Client: How does a small protein hold on to a site where greasy side chains and aromatic rings lie beside acidic groups? The target is a lytic transglycosylase domain-containing protein from Syntrophus, possibly a single domain of it.

Its sequence is: MQHLKDKKADLGDRDLWIAADAIWRESQDRNVDYRLILALIEVESNYQHDVVSPDGSRGFMQLKPSTARVIAKKTDLSGNGPLNLFDPRVNIKIGVYFLSQLMTEFKTVRKALYAYNVGPHRAKRNIAKLPLHKDPQSPFTRRVMLAFQNNLSTLPAF

The starting minibinder is: MSERERRLSILRIFIHMPPGASPEEVAERRRLGEAALDGDEEALREARERFPDLAEVVEMLRA

The two are predicted to dock like this:
Amino acid sequence: MQHLKDKKADLGDRDLWIAADAIWRESQDRNVDYRLILALIEVESNYQHDVVSPDGSRGFMQLKPSTARVIAKKTDLSGNGPLNLFDPRVNIKIGVYFLSQLMTEFKTVRKALYAYNVGPHRAKRNIAKLPLHKDPQSPFTRRVMLAFQNNLSTLPAF
Amino acid sequence: MSERERRLSILRIFIHMPPGASPEEVAERRRLGEAALDGDEEALREARERFPDLAEVVEMLRA
Repeated sequence: MQHLKDKKADLGDRDLWIAADAIWRESQDRNVDYRLILALIEVESNYQHDVVSPDGSRGFMQLKPSTARVIAKKTDLSGNGPLNLFDPRVNIKIGVYFLSQLMTEFKTVRKALYAYNVGPHRAKRNIAKLPLHKDPQSPFTRRVMLAFQNNLSTLPAF
Repeated sequence: MSERERRLSILRIFIHMPPGASPEEVAERRRLGEAALDGDEEALREARERFPDLAEVVEMLRA
């Protein structure tokens, strides 16, 4: 008799708990709605801490290492050696900080999400080509906004 | 924000994240988890039987 179905789940309970604590903390620290953070994580990684995309983006919030290094200098992670982007605390701290900067710079959630996906430099160029008050259209931004709207209807504010 | 509000918020985030949970399962985990976090020991006992991951998180938050 063989145990052919002995598979480890890709979701450890400690990783999800650590992520939940980090989301709460960073939502408070950066004044970013936790329901938006959840929506972004859902679209980026489907709540999986160990995802690597073809472009090298990693973890819950799909951070590129180059972006993470720049952002880490602006957080208390500076000088801690190599960043572990598969650690939920590290990934979420950097990702929420980055998202909060984009929300400040781009003024609307849709524009910030676009910049999150394509990078702030490209986002600035492409948004400058749009009619005044128009938001950029992208499948990524639409998916996150739909998930966010669902979260707004099913989860309370803090 | 009170410590109770912090604990409740973290619990709700945790319950939301597991992929593939049905709306009914999410609602039940929320009901049991929130009651257990508020000190309902029967809810905690039921959570230990039905949702051991949830019960563990409630115990960590209460400590």

Consultant: It has to cover nonpolar surface without cutting polar groups off from water and leaving them unpartnered. The target's Leu16, Trp17, Ala20 and Trp24 lie close to its Asp13 and Asp21, and the binder meets the site mainly with helix 1, the following loop and helix 4. All structures and binding effects here are computed, not measured.

Client: What does the swap p.Ser9Gly do? Binder Ser9, in helix 1, rests against target Phe158.

Consultant: That design scores below the start, which remains the running best. Gly9 only grazes target Trp24 and Phe158. Losing the side chain probably costs a little contact, and glycine may also loosen the helix.

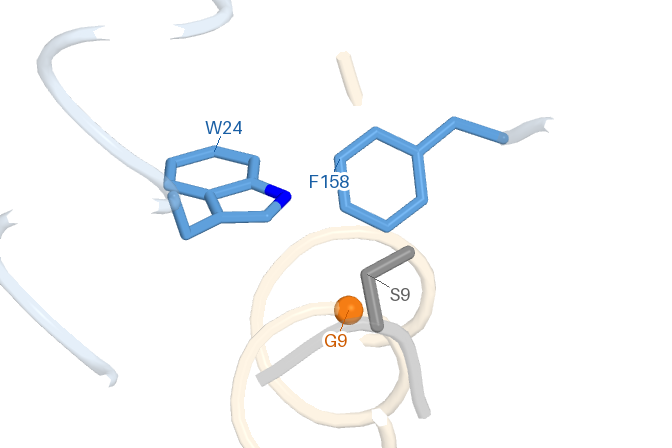
The p.Ser9Gly swap, with the old side chain in gray, the new residue in orange, and target Trp24 and Phe158 in blue. In every panel, a dashed line is a polar contact in that particular model; some don't hold up in repeat predictions, and the text doesn't count them.

Client: Further along helix 1, Phe14 lies against target Leu16 and Trp17. What about p.Phe14Asp?

Consultant: Predicted binding is far weaker, and the binder cannot be placed reliably. A likely cause is the cost of putting a negative charge against nonpolar side chains, near the target's acidic Asp13.

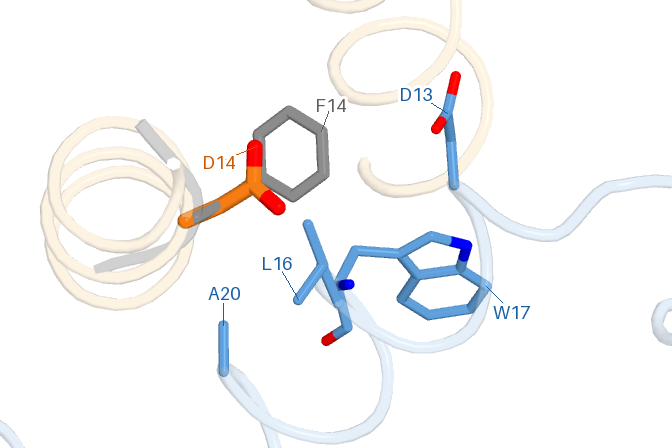
The p.Phe14Asp swap with target Asp13, Leu16, Trp17 and Ala20.

Client: And p.Arg6Leu? Arg6, early in the binder's first helix, leans on target Trp24.

Consultant: It is predicted to diminish binding sharply, leaving no trustworthy arrangement to inspect. Arginine can lay its flat, positive tip over an aromatic ring, an interaction that leucine may be unable to replace.

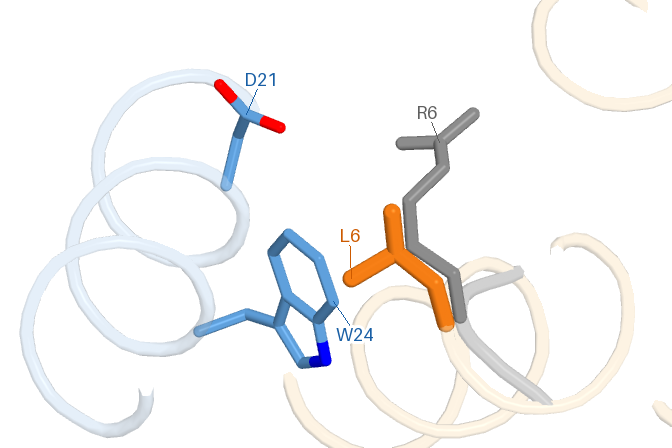
The p.Arg6Leu variant laid onto the earlier design's pose, with target Asp21 and Trp24.

Client: Ile13 of helix 1 nestles among target Ala20, Ile23, Trp24, Tyr34 and Phe158. How does p.Ile13Ser fare?

Consultant: The modelled interaction gets weaker. The binder sits differently, with Ser13 just brushing target Arg35 and Ala157. A small polar group presumably cannot anchor the helix in that nonpolar hollow.

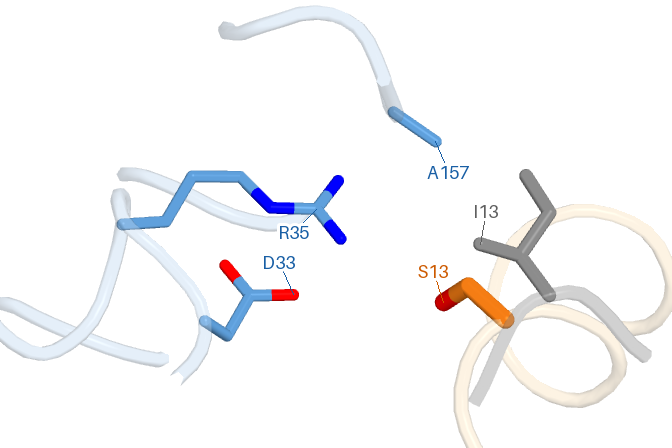
The p.Ile13Ser swap, with the old binder laid onto the new pose near target Asp33, Arg35 and Ala157.

Client: In the loop after helix 1, Met17 reaches target Leu16, Ala19, Ala20, Leu38 and Tyr47. What happens with p.Met17Pro?

Consultant: The design scores far below the running best, and its position on the target is uncertain. Proline lacks methionine's reach and restricts the backbone, and either could account for the loss.

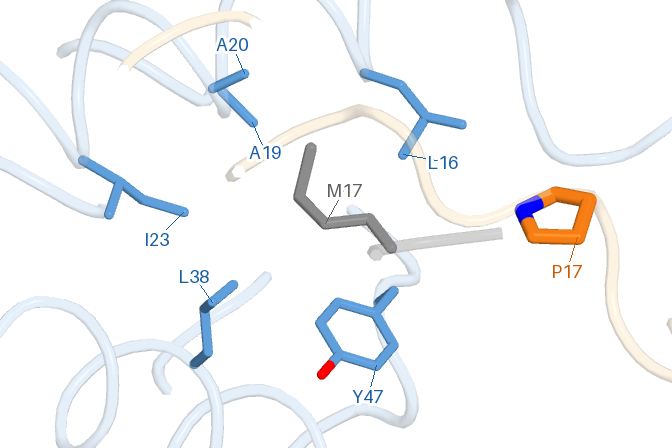
The p.Met17Pro variant laid onto the earlier pose, with target Leu16, Ala19, Ala20, Ile23, Leu38 and Tyr47.

Client: What about p.Ile10Leu in helix 1, where isoleucine touches target Ala20, Asp21 and Trp24?

Consultant: Predicted binding is much weaker. Leu10 keeps target Asp21 and Trp24 but loses Ala20. Elsewhere, binder His16 loses its hydrogen bond to target Tyr47, and binder Met17 parts from target Leu38. Moving the side chain's branch point seems to disturb how the whole helix sits.

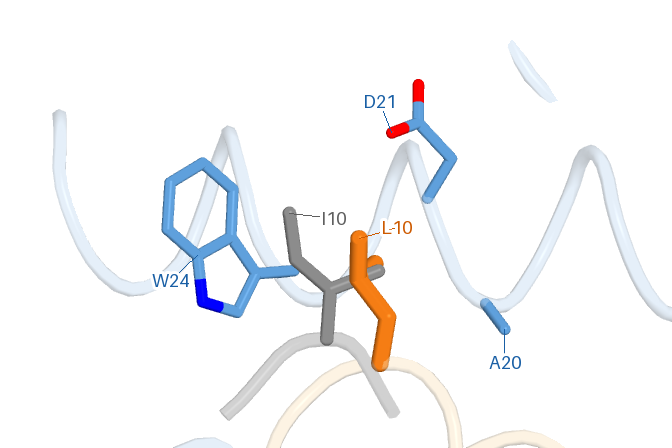
The p.Ile10Leu swap with target Ala20, Asp21 and Trp24.

Client: That His16, also in helix 1, touches target Leu38 and Leu155 and hydrogen-bonds to Tyr47 and Asn151. What does p.His16Phe do?

Consultant: It is predicted to be harmful. Phe16 contacts target Leu38, Asn151 and Leu155, and binder Ser9 picks up target Trp24, but the hydrogen bonds vanish. This spot apparently prefers a ring with polar atoms.

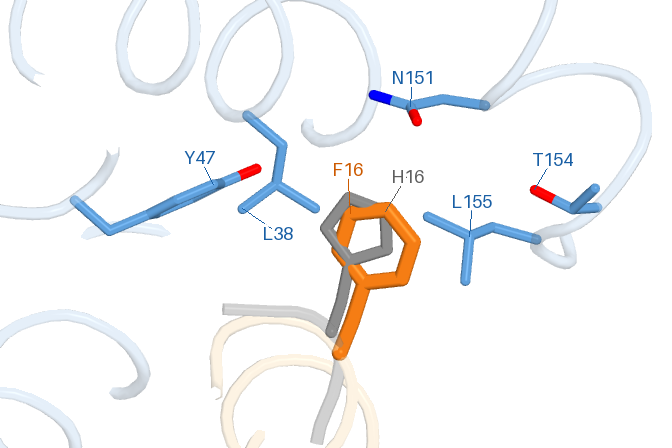
The p.His16Phe swap with target Leu38, Tyr47, Asn151, Thr154 and Leu155.

Client: Back at binder Ser9, beside target Phe158, how does p.Ser9Glu compare?

Consultant: It scores below the running best. Glu9 keeps the Phe158 contact and adds a hydrogen bond to target Trp24, so the contacts do not explain the drop. Partly burying a charge may cost more than the bond returns.

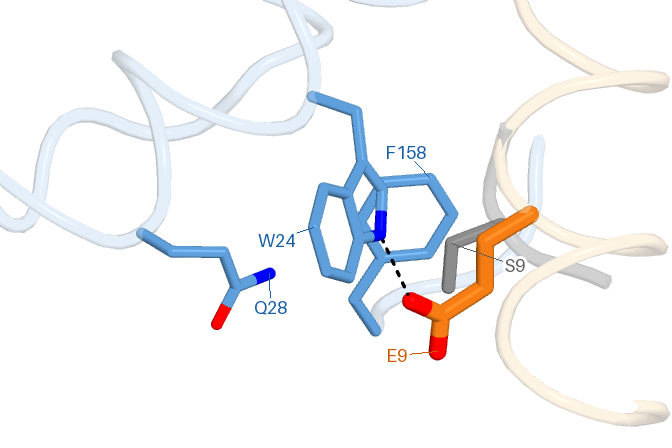
The p.Ser9Glu swap with target Trp24, Gln28 and Phe158.

Client: And p.Ile13Leu, where the binder's isoleucine fills the hollow around target Ile23 and Trp24?

Consultant: The modelled interaction gets far weaker, with no dependable placement. Leucine is about as large and as greasy as isoleucine, which suggests that shape matters here along with nonpolar character.

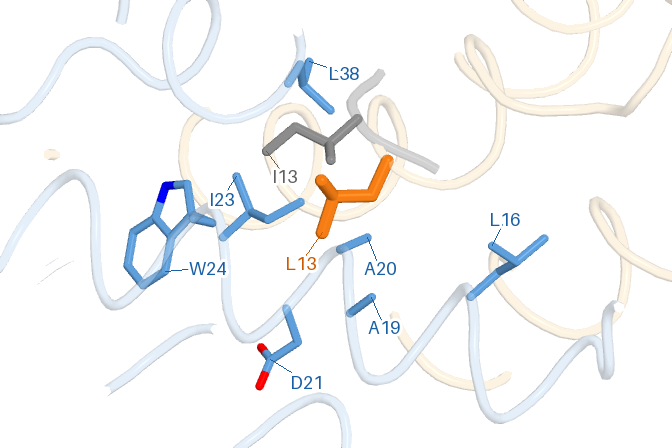
The p.Ile13Leu variant laid onto the earlier pose, with target residues including Ala20, Ile23 and Trp24.

Client: What comes of p.Met17Ala, shortening the binder's loop residue that stretches to target Leu38 and Tyr47?

Consultant: It is predicted to be very harmful, and the bound arrangement is unclear. Since alanine and proline both fare badly, the missing long side chain is a simpler explanation than backbone stiffness alone.

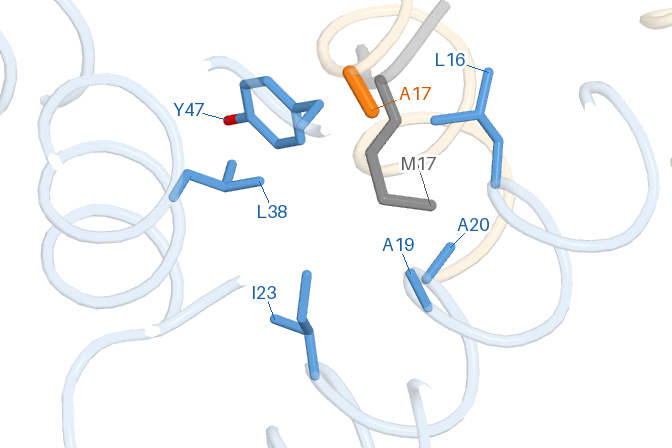
The p.Met17Ala swap with target Leu16, Ala19, Ala20, Ile23, Leu38 and Tyr47.

Client: How about p.Arg6Met, at the binder arginine lying on target Trp24?

Consultant: Predicted binding is far weaker, and no contacts can be assigned with confidence. Methionine is long and flexible but neutral, so arginine's charged tip may be what counts, perhaps helped by nearby target Asp21.

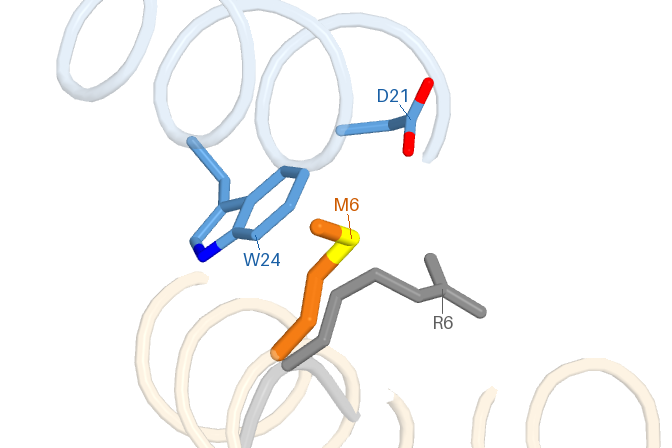
The p.Arg6Met variant laid onto the earlier pose, with target Asp21 and Trp24.

Client: And p.Arg6Ala, at that same contact with target Trp24?

Consultant: This design also scores far below the running best and has no reliable placement. Small, branched and long neutral replacements all lose, which points to something arginine supplies more than to crowding.

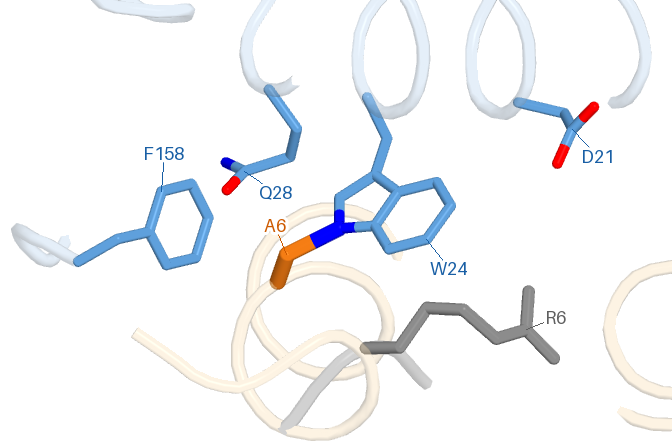
The p.Arg6Ala swap with target Asp21, Trp24, Gln28 and Phe158.

Client: In binder helix 4, Leu61 only skims target Trp17. What does p.Leu61Met change?

Consultant: It is predicted to be harmless, with no clear gain, and is not carried forward. Met61 makes fuller contact with Trp17, but perhaps too near the edge of the interface to matter.

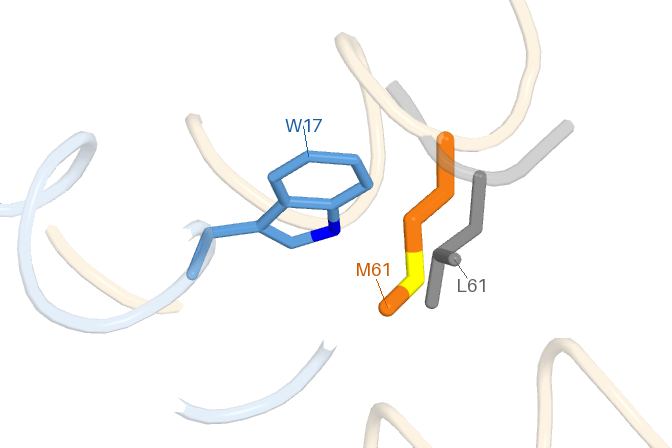
The p.Leu61Met swap with target Trp17.

Client: Asp53, in the same helix, touches target Asp13, bringing like charges together. What about p.Asp53Ser?

Consultant: Predicted binding is essentially unchanged, so the start is still the running best. Ser53 keeps the contact without the repulsion. Water may already screen those charges, leaving little to gain.

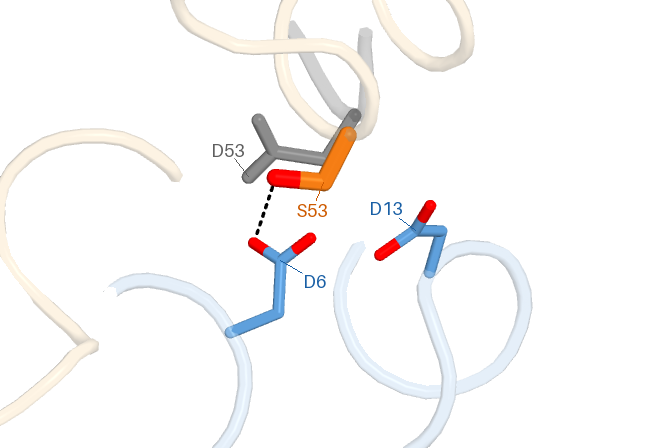
The p.Asp53Ser swap with target Asp6 and Asp13.

Client: How does p.Phe14Tyr fare, where the binder's ring meets target Leu16 and Trp17?

Consultant: It is predicted to boost binding, and this design becomes the running best. Tyr14 retains those contacts and hydrogen-bonds to target Asp13. Its hydroxyl probably helps by giving the acid a neutral partner while the ring covers nonpolar surface.

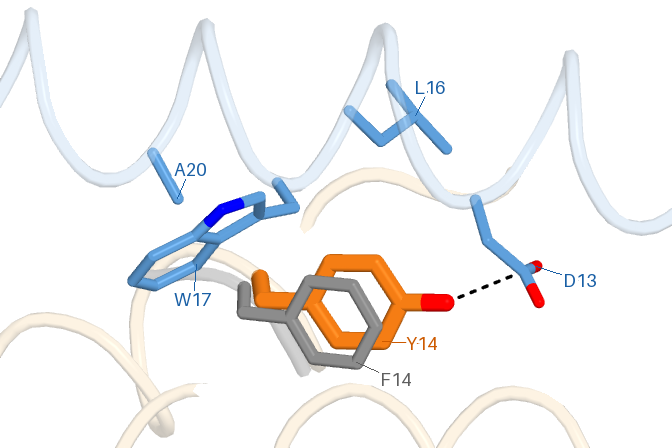
The p.Phe14Tyr swap with target Asp13, Leu16, Trp17 and Ala20.

Client: With Tyr14 in place, what does p.Pro18Asn do? Pro18, in the binder's loop, touches target Leu16.

Consultant: The modelled interaction gets stronger, and the swap is kept. Asn18 has no lasting contact with the target, but neighbouring Met17 now reaches target Ile23. Removing proline may free the loop to seat methionine better.

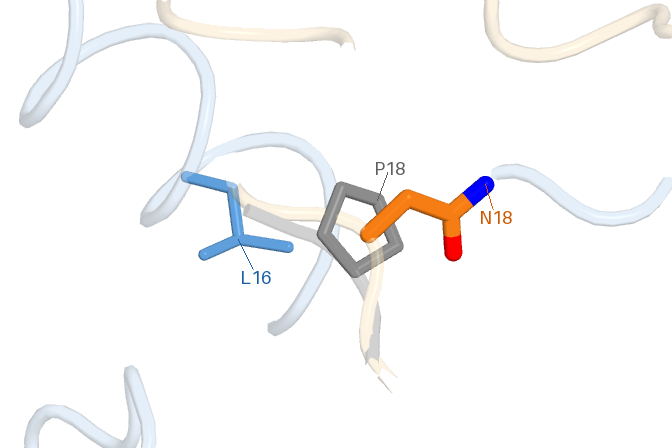
The p.Pro18Asn swap with target Leu16.

Client: In that design, binder Tyr14 still lies against target Leu16 and Trp17, though its hydrogen bond no longer shows. What about p.Tyr14Ala?

Consultant: It scores above the running best and replaces it. Ala14 touches only target Leu16, which binder Asp53 and Val57 now also reach. Binder Met17 gains target Phe60 and loses Ala20. A small, neutral residue may let helix 4 and the loop settle closer, without the charge that aspartate brings to position 14.

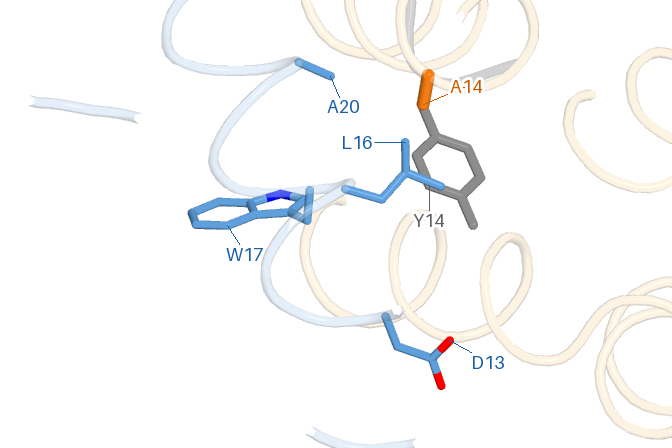
The p.Tyr14Ala swap with target Asp13, Leu16, Trp17 and Ala20.

Client: Which design is best overall?

Consultant: The one carrying p.Phe14Ala + p.Pro18Asn relative to the start. Its predicted binding is far stronger than the start's, and its interface is modelled with confidence.

Its sequence is: MSERERRLSILRIAIHMNPGASPEEVAERRRLGEAALDGDEEALREARERFPDLAEVVEMLRA

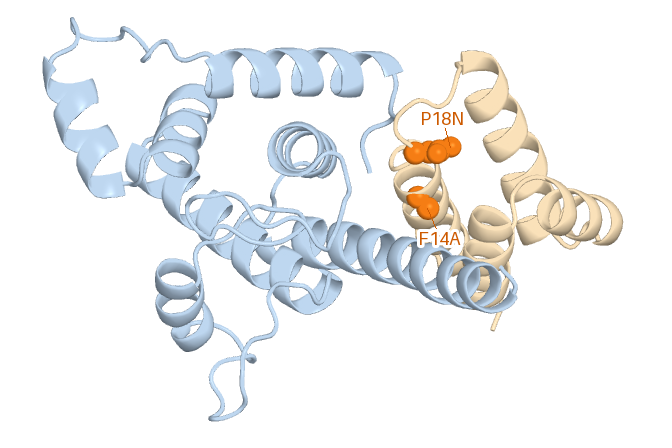
The whole final complex, with the target pale blue, the binder pale orange, and the side chains from p.Phe14Ala + p.Pro18Asn as orange spheres.

Client: So what does this target want from a binder?

Consultant: The predictions favor a closely fitted helix 1 and loop. On the binder, that means arginine at 6 against target Trp24, isoleucines at 10 and 13 around target Ala20 and Trp24, a hydrogen-bonding histidine at 16 for target Tyr47 and Asn151, and a long, flexible methionine at 17 reaching toward target Leu38. Serine suits position 9 better than glycine or glutamate.

The room for change lies at binder positions 14 and 18. Tyrosine is favored over phenylalanine at 14, asparagine over proline at 18, and then alanine over tyrosine at 14, though that preference is known only alongside Asn18. Helix 4 covers target Leu16 and Trp17 and appears tolerant at positions 53 and 61.

The predictions argue against aspartate at binder position 14, nonpolar replacements at 6 or 16, and shorter side chains at 13 or 17. They also warn against treating leucine as interchangeable with isoleucine at 10 and 13, where this surface seems to select for shape.